# Mutating a minibinder against a DapH/DapD/GlmU-related protein

The target is a DapH/DapD/GlmU-related protein from Eggerthellaceae.

Target sequence: EDSVIGPDSRLTDTTVGCGCVVDETVAVEAQIDDGATCGPRAYLRPAAHLCEGAKAGTHVEIKKSTVGKGSRVPHLSYIGDTTIGEDVNVGAGSITCNYDGKKKHATTIGDGAFIGSDTMMVAPVNIGAGAIIGAGSCITKDVAPDALALTRPEQREIPGWAAKKRERQE

Starting binder sequence: GPPPSQYIRAPRDDRIIVKTSKDGDITIKVITKDPKAVTVEPDEEENYEKTIEVEPAPDSEKNKGKKVVTYRFVPKDHHHN

The two are predicted to dock like this:
């Protein structure tokens, strides 16, 4: 099938390999390798590199980062100053927290890792190959290869709370 | 303001390079076996002078039978229209 860029994409100083789809995407000083897909509504900032077969999906912003072969950042994520290895999935809504108010810091994510949805990765941090990060986690320390890492507040339920609130309002 | 959007369609095996100069020139290179199968349409194309150049692609196994088609879009100077 043909490679297609646009019609609503804006590329500046960007190269696109064979068999790519670049849909409604703004890309600046980016490299998009064979078979990679991006968009709609992706933003590839300078030094973004989508390796072979990688995906940067809807509402995804990538800056000064490599998305390794076959890896996917499919939804609502910010990836900055990060090296993502091969065959990684980054769950929706995940953020690399690469700026601490003074300096930018790097993140690495090893091959085959699975990053659960809504993960905050507080750089600098290294997530080992094959590691699994539980959804909703805030990761502040390196994660060993093949480990499960998660942070999880205790779920509380107060039965009937909303009904009682309505009664007090008469 | 931001550069215009582009629509580019090319055969599966083609490679595409997009450059934009500080003066607003847009250069799109497509490495292709079939220049006639390539579509390159920036938005607001009527605001540009368009030139197309075709030359043999650099020798390599990947480029066998391919040409480099260079589309240049230079903003019109309304003082010269």
């Amino acid at each position: 099938e043909d490679s297609v860029i646009g019609p609503d994409s804006r590329l500046t100083d960007t190269t696109v390999g064979c068999g790519c789809v670049v849909d409604e995407t703004v890309a600046v000083e980016a490299q998009i390798d064979d078979g990679a897909t991006c968009g709609p509504r992706a933003y590839l900032r300078p030094a973004a590199h989508l390796c072979e077969g990688a995906k940067a999906g809807t509402h995804v912003e990538i800056k000064k980062s490599t998305v390794g072969k076959g890896s996917r950042v499919p939804h609502l994520s910010y990836i900055g100053d990060t090296t993502i290895g091969e065959d990684v999935n980054v769950g929706a809504g995940s953020i690399t927290c690469n700026y601490d108010g003074k300096k930018k810091h790097a993140t690495t994510i090893g091959d085959g890792a699975f990053i659960g949805s809504d993960t905050m990765m507080v750089a600098p941090v290294n997530i080992g190959a094959g590691a699994i990060i539980g959804a909703g986690s805030c990761i502040t320390k390196d994660v060993a290869p093949d480990a499960l890492a998660l942070t999880r507040p205790e779920q509380r339920e107060i039965p009937g709370w909303a009904a009682k609130k309505r009664e007090r309002q008469e | 303001g931001p550069p215009p959007s582009q629509y580019i369609r090319a055969p599966r095996d083609d490679r595409i390079i997009v450059k934009t100069s500080k003066d607003g020139d847009i250069t799109i290179k497509v490495i292709t076996k079939d220049p006639k199968a390539v579509t390159v349409e920036p938005d607001e194309e009527e605001n540009y002078e368009k030139t197309i150049e075709v030359e043999p692609a650099p020798d390599s196994e990947k480029n066998k039978g391919k040409k480099v088609v260079t589309y240049r879009f230079v903003p019109k100077d309304h003082h010269h229209n």

Every structure and effect described here is computed by a model, not measured.

## Trial 1: Pro4→Ile/Pro11→Arg

Relative to the starting design, our first incumbent, Pro4→Ile/Pro11→Arg makes a far poorer predicted binder. Binder Pro4 only grazes target Arg10, and binder Pro11 brushes target Asp2 and Ser3, yet the mutant cannot be placed reliably. Proline restricts the backbone, so one or both may hold their loops in a useful shape.

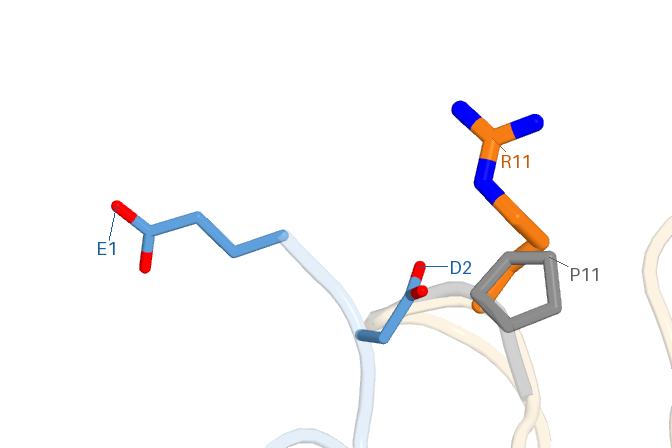
Pro11→Arg near target Glu1 and Asp2, with the old side chain gray, the new one orange and target residues blue. Here and below, any dashes link polar atoms that lie close in one sampled model; only those that persist from model to model count as bonds in the text.

## Trial 2: Arg15→Ala

Following Arg15→Ala, predicted affinity falls below the incumbent's. Arg15, in the binder's second strand, rests against target Gly17 and Cys18 and forms a salt bridge with target Asp34. Short, uncharged alanine barely reaches this surface. Binder Lys62 takes up a bridge to that aspartate and binder Arg9 meets target Val4, apparently without making up the loss.

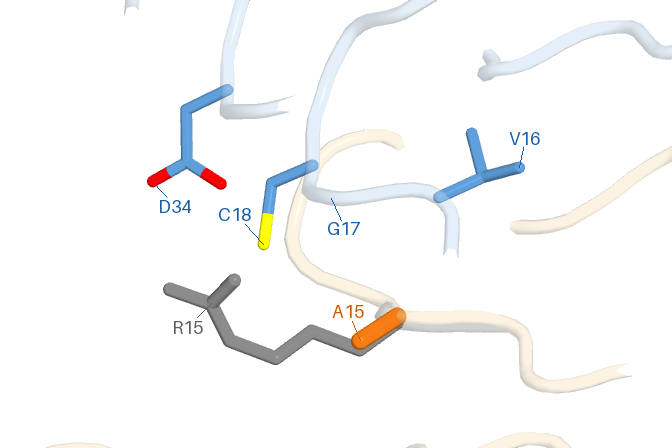
Arg15→Ala beside target Val16, Gly17, Cys18 and Asp34.

## Trial 3: Ala10→Met/Arg12→Met

In our computational screen, Ala10→Met/Arg12→Met is predicted to weaken binding sharply. Ala10, in the binder's first strand, shares a backbone hydrogen bond with target Ser3, while binder Arg12 lies against target Glu1 and bonds to the backbone of target Gly19. The mutant has no convincing placement. Added bulk at position 10 or lost charge at 12 could be responsible.

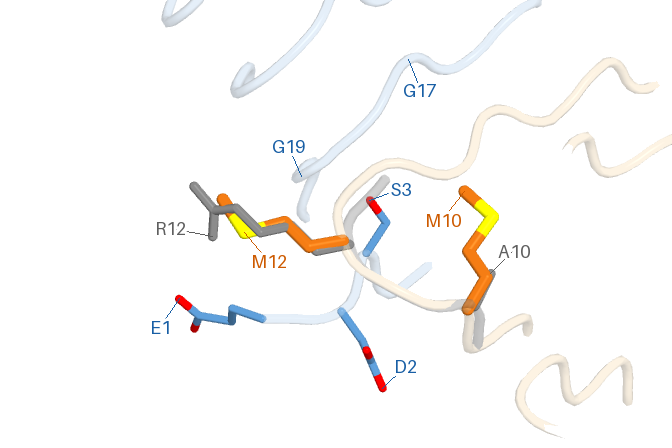
Ala10→Met/Arg12→Met with target Glu1, Asp2, Ser3, Gly17 and Gly19.

## Trial 4: Arg12→Lys

Introducing Arg12→Lys raises the binder's predicted affinity, and this design becomes the incumbent. Lysine preserves the loop's contact with target Glu1 and its backbone hydrogen bond with target Gly19. It also keeps a positive charge beside the target's acidic first residues, though the unchanged contacts do not explain its advantage over arginine.

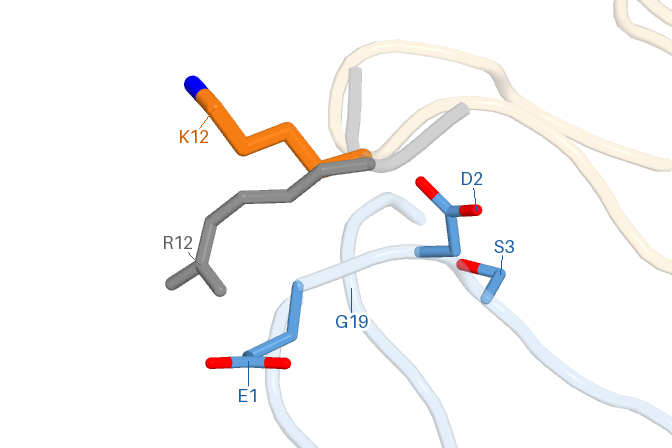
Arg12→Lys alongside target Glu1, Asp2, Ser3 and Gly19.

## Trial 5: Arg15→Lys

Compared with the incumbent, Arg15→Lys gives a poorer predicted binder. Lysine loses the salt bridge to target Asp34 and only skims the target from Thr15 to Cys18. Since alanine and lysine both fall short, this position probably depends on arginine's reach and broad guanidinium group as well as its charge.

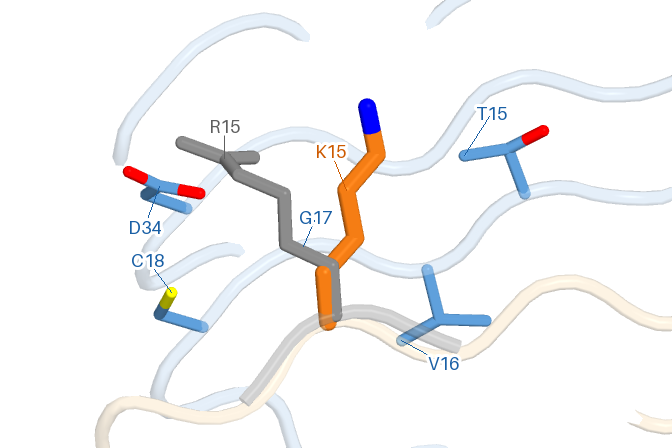
Arg15→Lys with target Thr15 through Cys18 and Asp34.

## Trial 6: Ile31→Pro

Modelled affinity drops steeply from the incumbent's after Ile31→Pro. Neither residue makes a lasting target contact from this spot in the binder's third strand, but binder Ile17 loses its packing against target Thr15. Proline lacks the amide hydrogen used in strand pairing, so it may distort the sheet that supports the interface.

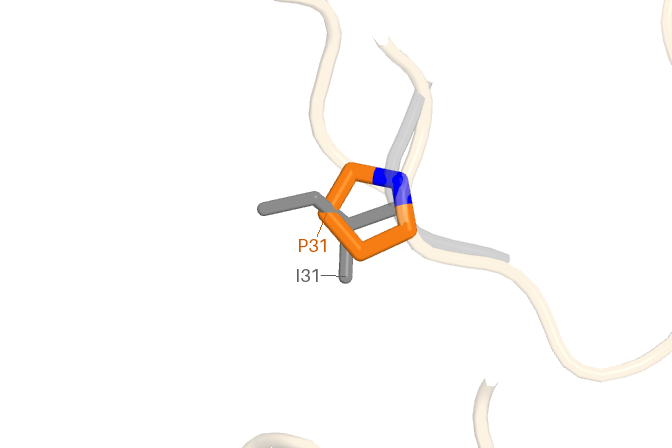
Ile31→Pro, with no target residue near enough to draw.

## Trial 7: Pro3→Trp/Gln6→Met

The screen predicts that Pro3→Trp/Gln6→Met weakens binding. Tryptophan extends the binder loop's contact from target Arg10 to Leu11, Thr12 and Val28. In the first strand, methionine retains glutamine's backbone pairing with target Ser9 but loses its packing and its hydrogen bond to the backbone of target Leu11.

Elsewhere, binder Thr20 gains a hydrogen bond to target Thr12, binder Lys19 leaves target Asp13, and binder Asp43 no longer sits near the like-charged target Asp8. Losing glutamine's polar amide may outweigh the gains, though neither mutation is tested alone.

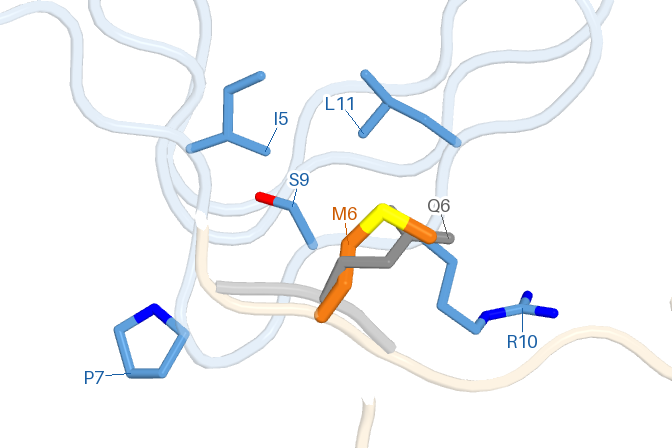
Gln6→Met among target Ile5, Pro7, Ser9, Arg10 and Leu11.

## Trial 8: Ile16→Tyr

Putting Ile16→Tyr into the binder greatly lowers its expected affinity. Ile16, in the binder's second strand, nestles against target Ile5 and pairs backbones with target Val16. With tyrosine, the model finds no dependable arrangement. A long aromatic side chain with a polar tip may simply not fit this hydrophobic spot.

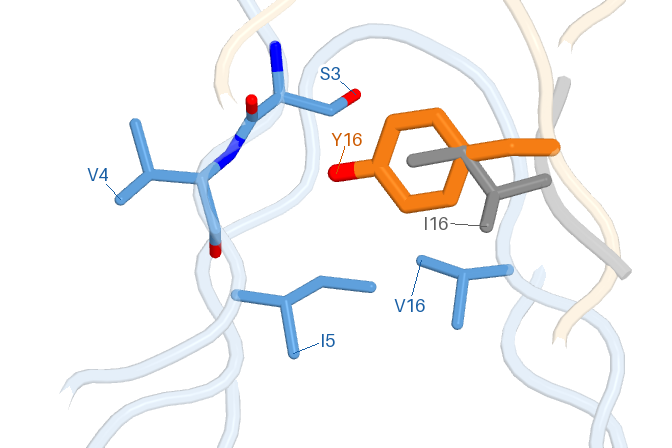
Ile16→Tyr beside target Ser3, Val4, Ile5 and Val16.

## Trial 9: Ser5→Ala/Asp59→Ser

Against the incumbent, Ser5→Ala/Asp59→Ser yields a roughly equivalent predicted binder and is not kept. Alanine maintains serine's contact with target Asp8 and adds target Arg10, while binder Pro3 trades packing against that arginine for a backbone hydrogen bond. Binder position 59 has no persistent target contact either way. Both loop sites seem to tolerate these small side chains.

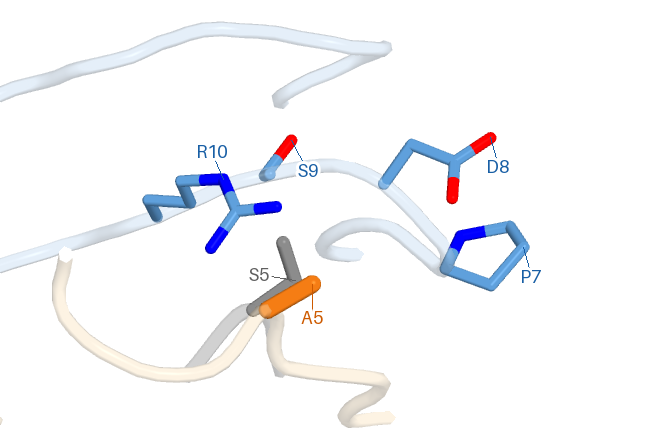
Ser5→Ala near target Pro7, Asp8, Ser9 and Arg10.

## Trial 10: Tyr7→Arg

With Tyr7→Arg, computed affinity falls far below the incumbent's. Tyr7, in the binder's first strand, lies against target Pro7, and the mutant's position on the target is uncertain. Aromatic rings pack well against proline, and flexible, charged arginine is probably a poor substitute for that flat face.

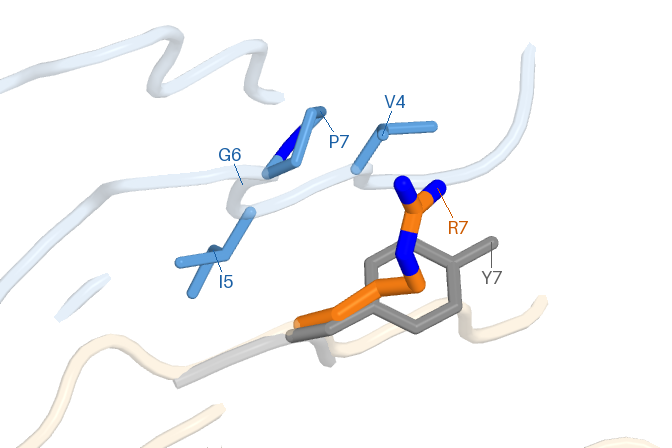
Tyr7→Arg with target Val4, Ile5, Gly6 and Pro7.

## Trial 11: Ile8→Val

Ile8→Val is predicted to weaken binding substantially. In the binder's first strand, both residues touch target Ile5 and hydrogen-bond with its backbone, so the contacts alone do not explain the drop. Valine is one carbon smaller, which suggests that how fully this hydrophobic space is filled matters.

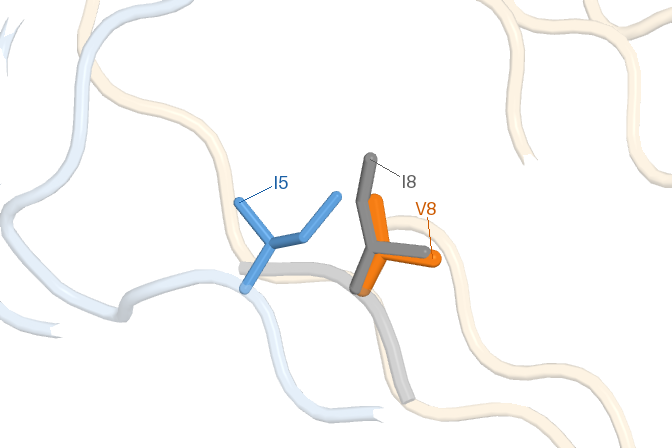
Ile8→Val against target Ile5.

## Trial 12: Asp14→Gly

Introducing Asp14→Gly raises modelled affinity, so it joins Lys12 in the incumbent. This binder loop position only brushes target Ser3, Gly17 and Cys18 before and after, and binder Lys12 actually loses its backbone bond with target Gly19. No new contact accounts for the gain. Glycine may ease the turn into the second strand, or it may help to remove a negative charge near an acidic target surface.

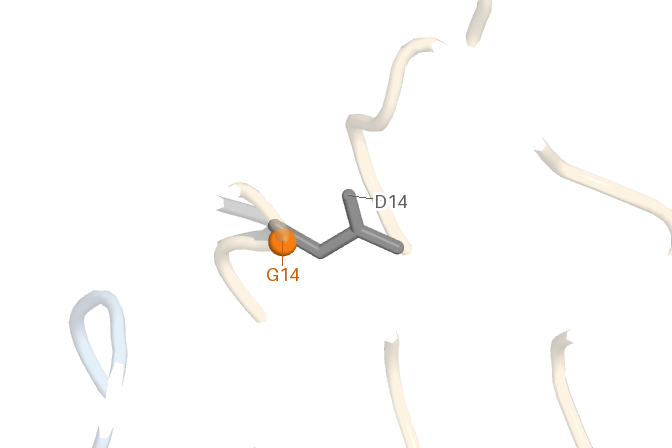
Asp14→Gly, with no target residue close enough to show.

## Trial 13: Tyr7→Asn/Ile16→Trp

Relative to the incumbent, Tyr7→Asn/Ile16→Trp makes a much poorer predicted binder. It removes the ring covering target Gly6 and Pro7 and enlarges the side chain that meets target Ile5, leaving no trustworthy model of the complex. Either mutation could be to blame, as both positions also fare badly with the earlier single substitutions.

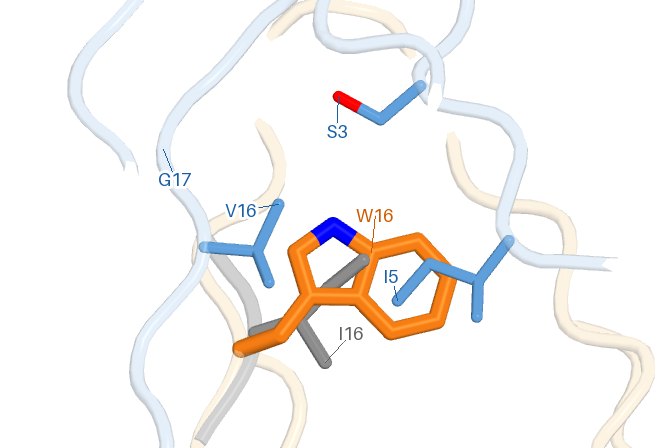
Ile16→Trp near target Ser3, Ile5, Val16 and Gly17.

## Trial 14: Pro2→Lys

Predicted affinity is about maintained following Pro2→Lys, and the incumbent stays. Proline, near the binder's amino terminus, hardly reaches target Arg10. Lysine packs against it but brings positive charges together, so the added contact and the repulsion may cancel.

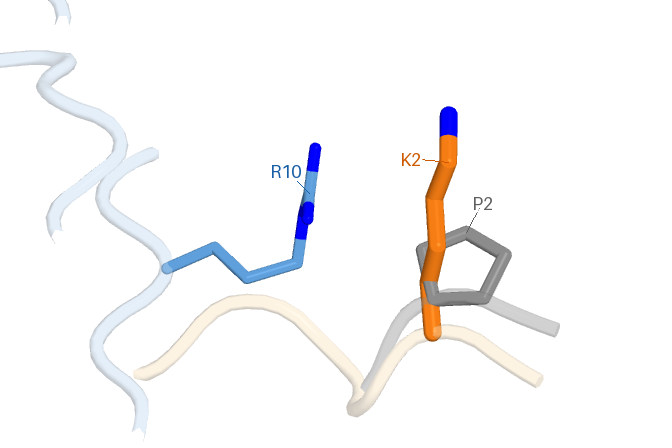
Pro2→Lys next to target Arg10.

## Trial 15: Ala10→Ser/Lys19→Asn

In our screen, Ala10→Ser/Lys19→Asn is predicted to strengthen binding, and both mutations enter the incumbent. Serine stays small and preserves the first strand's backbone bond with target Ser3. In the second strand, asparagine hydrogen-bonds to target Asp13, which lysine merely leans against, and binder Ile16 gains packing with target Val16. The new bond and closer fit are plausible causes, but the credit cannot be divided between the mutations.

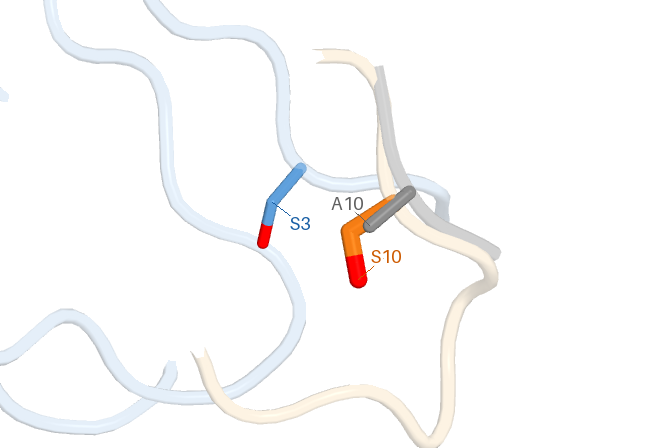
Ala10→Ser beside target Ser3.

## Trial 16: Ser5→Leu/Gln6→Val

Adding Ser5→Leu/Gln6→Val severely lowers predicted affinity. The binder shifts: its residue 5 moves from target Asp8 to Val4, Gly6 and Pro7, and its residue 6 abandons target Ser9 and Leu11 to pair with the backbone of target Ile5.

Binder Ile8 and Ser10 lose their backbone bonds, and binder Tyr7 swaps target Pro7 for Val4. New contacts from binder Pro3 to target Asp8 and Ser9 do not compensate. Glutamine may help keep the strand in register, although leucine could also drive the slip.

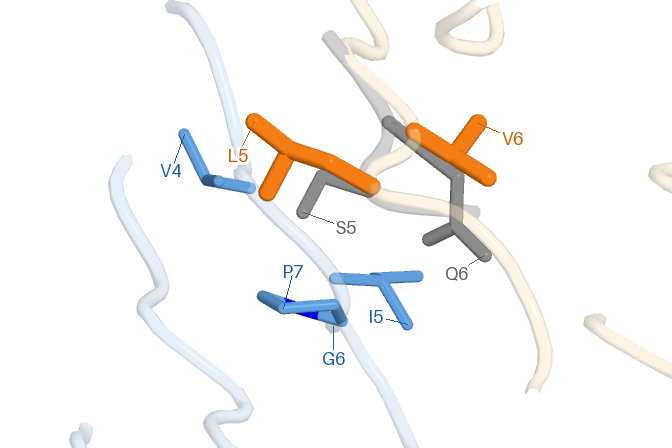
Ser5→Leu/Gln6→Val near target Val4 through Pro7, with the old binder laid onto the new pose.

## Trial 17: Gly14→Lys/Thr20→Asp

Next to the incumbent, Gly14→Lys/Thr20→Asp gives a far poorer predicted binder. Binder Gly14 scarcely meets the target, while Thr20, in the binder's second strand, hydrogen-bonds through its backbone to target Asp13. The mutant cannot be positioned with confidence. Aspartate may be repelled by that target residue, lysine may cost the loop its flexibility, or both.

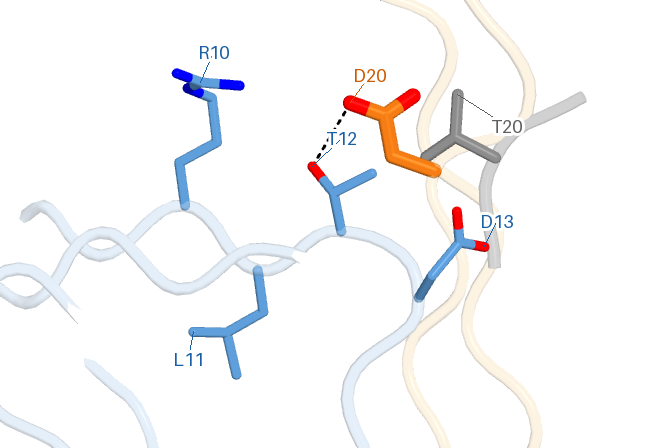
Thr20→Asp with target Arg10, Leu11, Thr12 and Asp13.

## What this target wants

The best design comes from trial 15 and carries Ala10→Ser/Arg12→Lys/Asp14→Gly/Lys19→Asn. It is predicted to bind far better than the start, with a confidently modelled interface.

Final binder sequence: GPPPSQYIRSPKDGRIIVNTSKDGDITIKVITKDPKAVTVEPDEEENYEKTIEVEPAPDSEKNKGKKVVTYRFVPKDHHHN

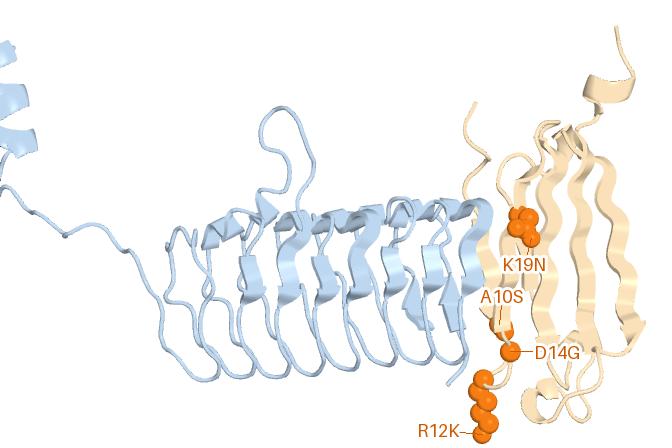
The final complex, with the target pale blue, the binder pale orange and side chains that differ from the start as orange spheres.

The predictions favor two binder strands that pair with the target's backbone: positions 6, 8 and 10 with target Ser9, Ile5 and Ser3, and positions 16 and 18 with target Val16, Asp13 and Thr14. Hydrophobic packing comes from binder Ile8 and Ile16 around target Ile5, binder Val18 on target Leu11, and the ring of binder Tyr7 on target Pro7.

Around this core, they favor specific polar partners: binder Gln6 for the backbone of target Leu11, and binder Arg9, Arg15 and Asn19 for target Asp2, Asp34 and Asp13, respectively. The preferred binder also has a small residue at 10, lysine at 12 and glycine at 14, while positions 2, 5 and 59 show some latitude.

The predictions argue against shrinking binder Ile8, putting aromatics at 16, replacing Tyr7 or Arg15, and placing proline in the supporting third strand. Paired mutations suggest, less firmly, keeping the binder's prolines at 4 and 11 and avoiding hydrophobic replacements at 6 or a negative charge at 20.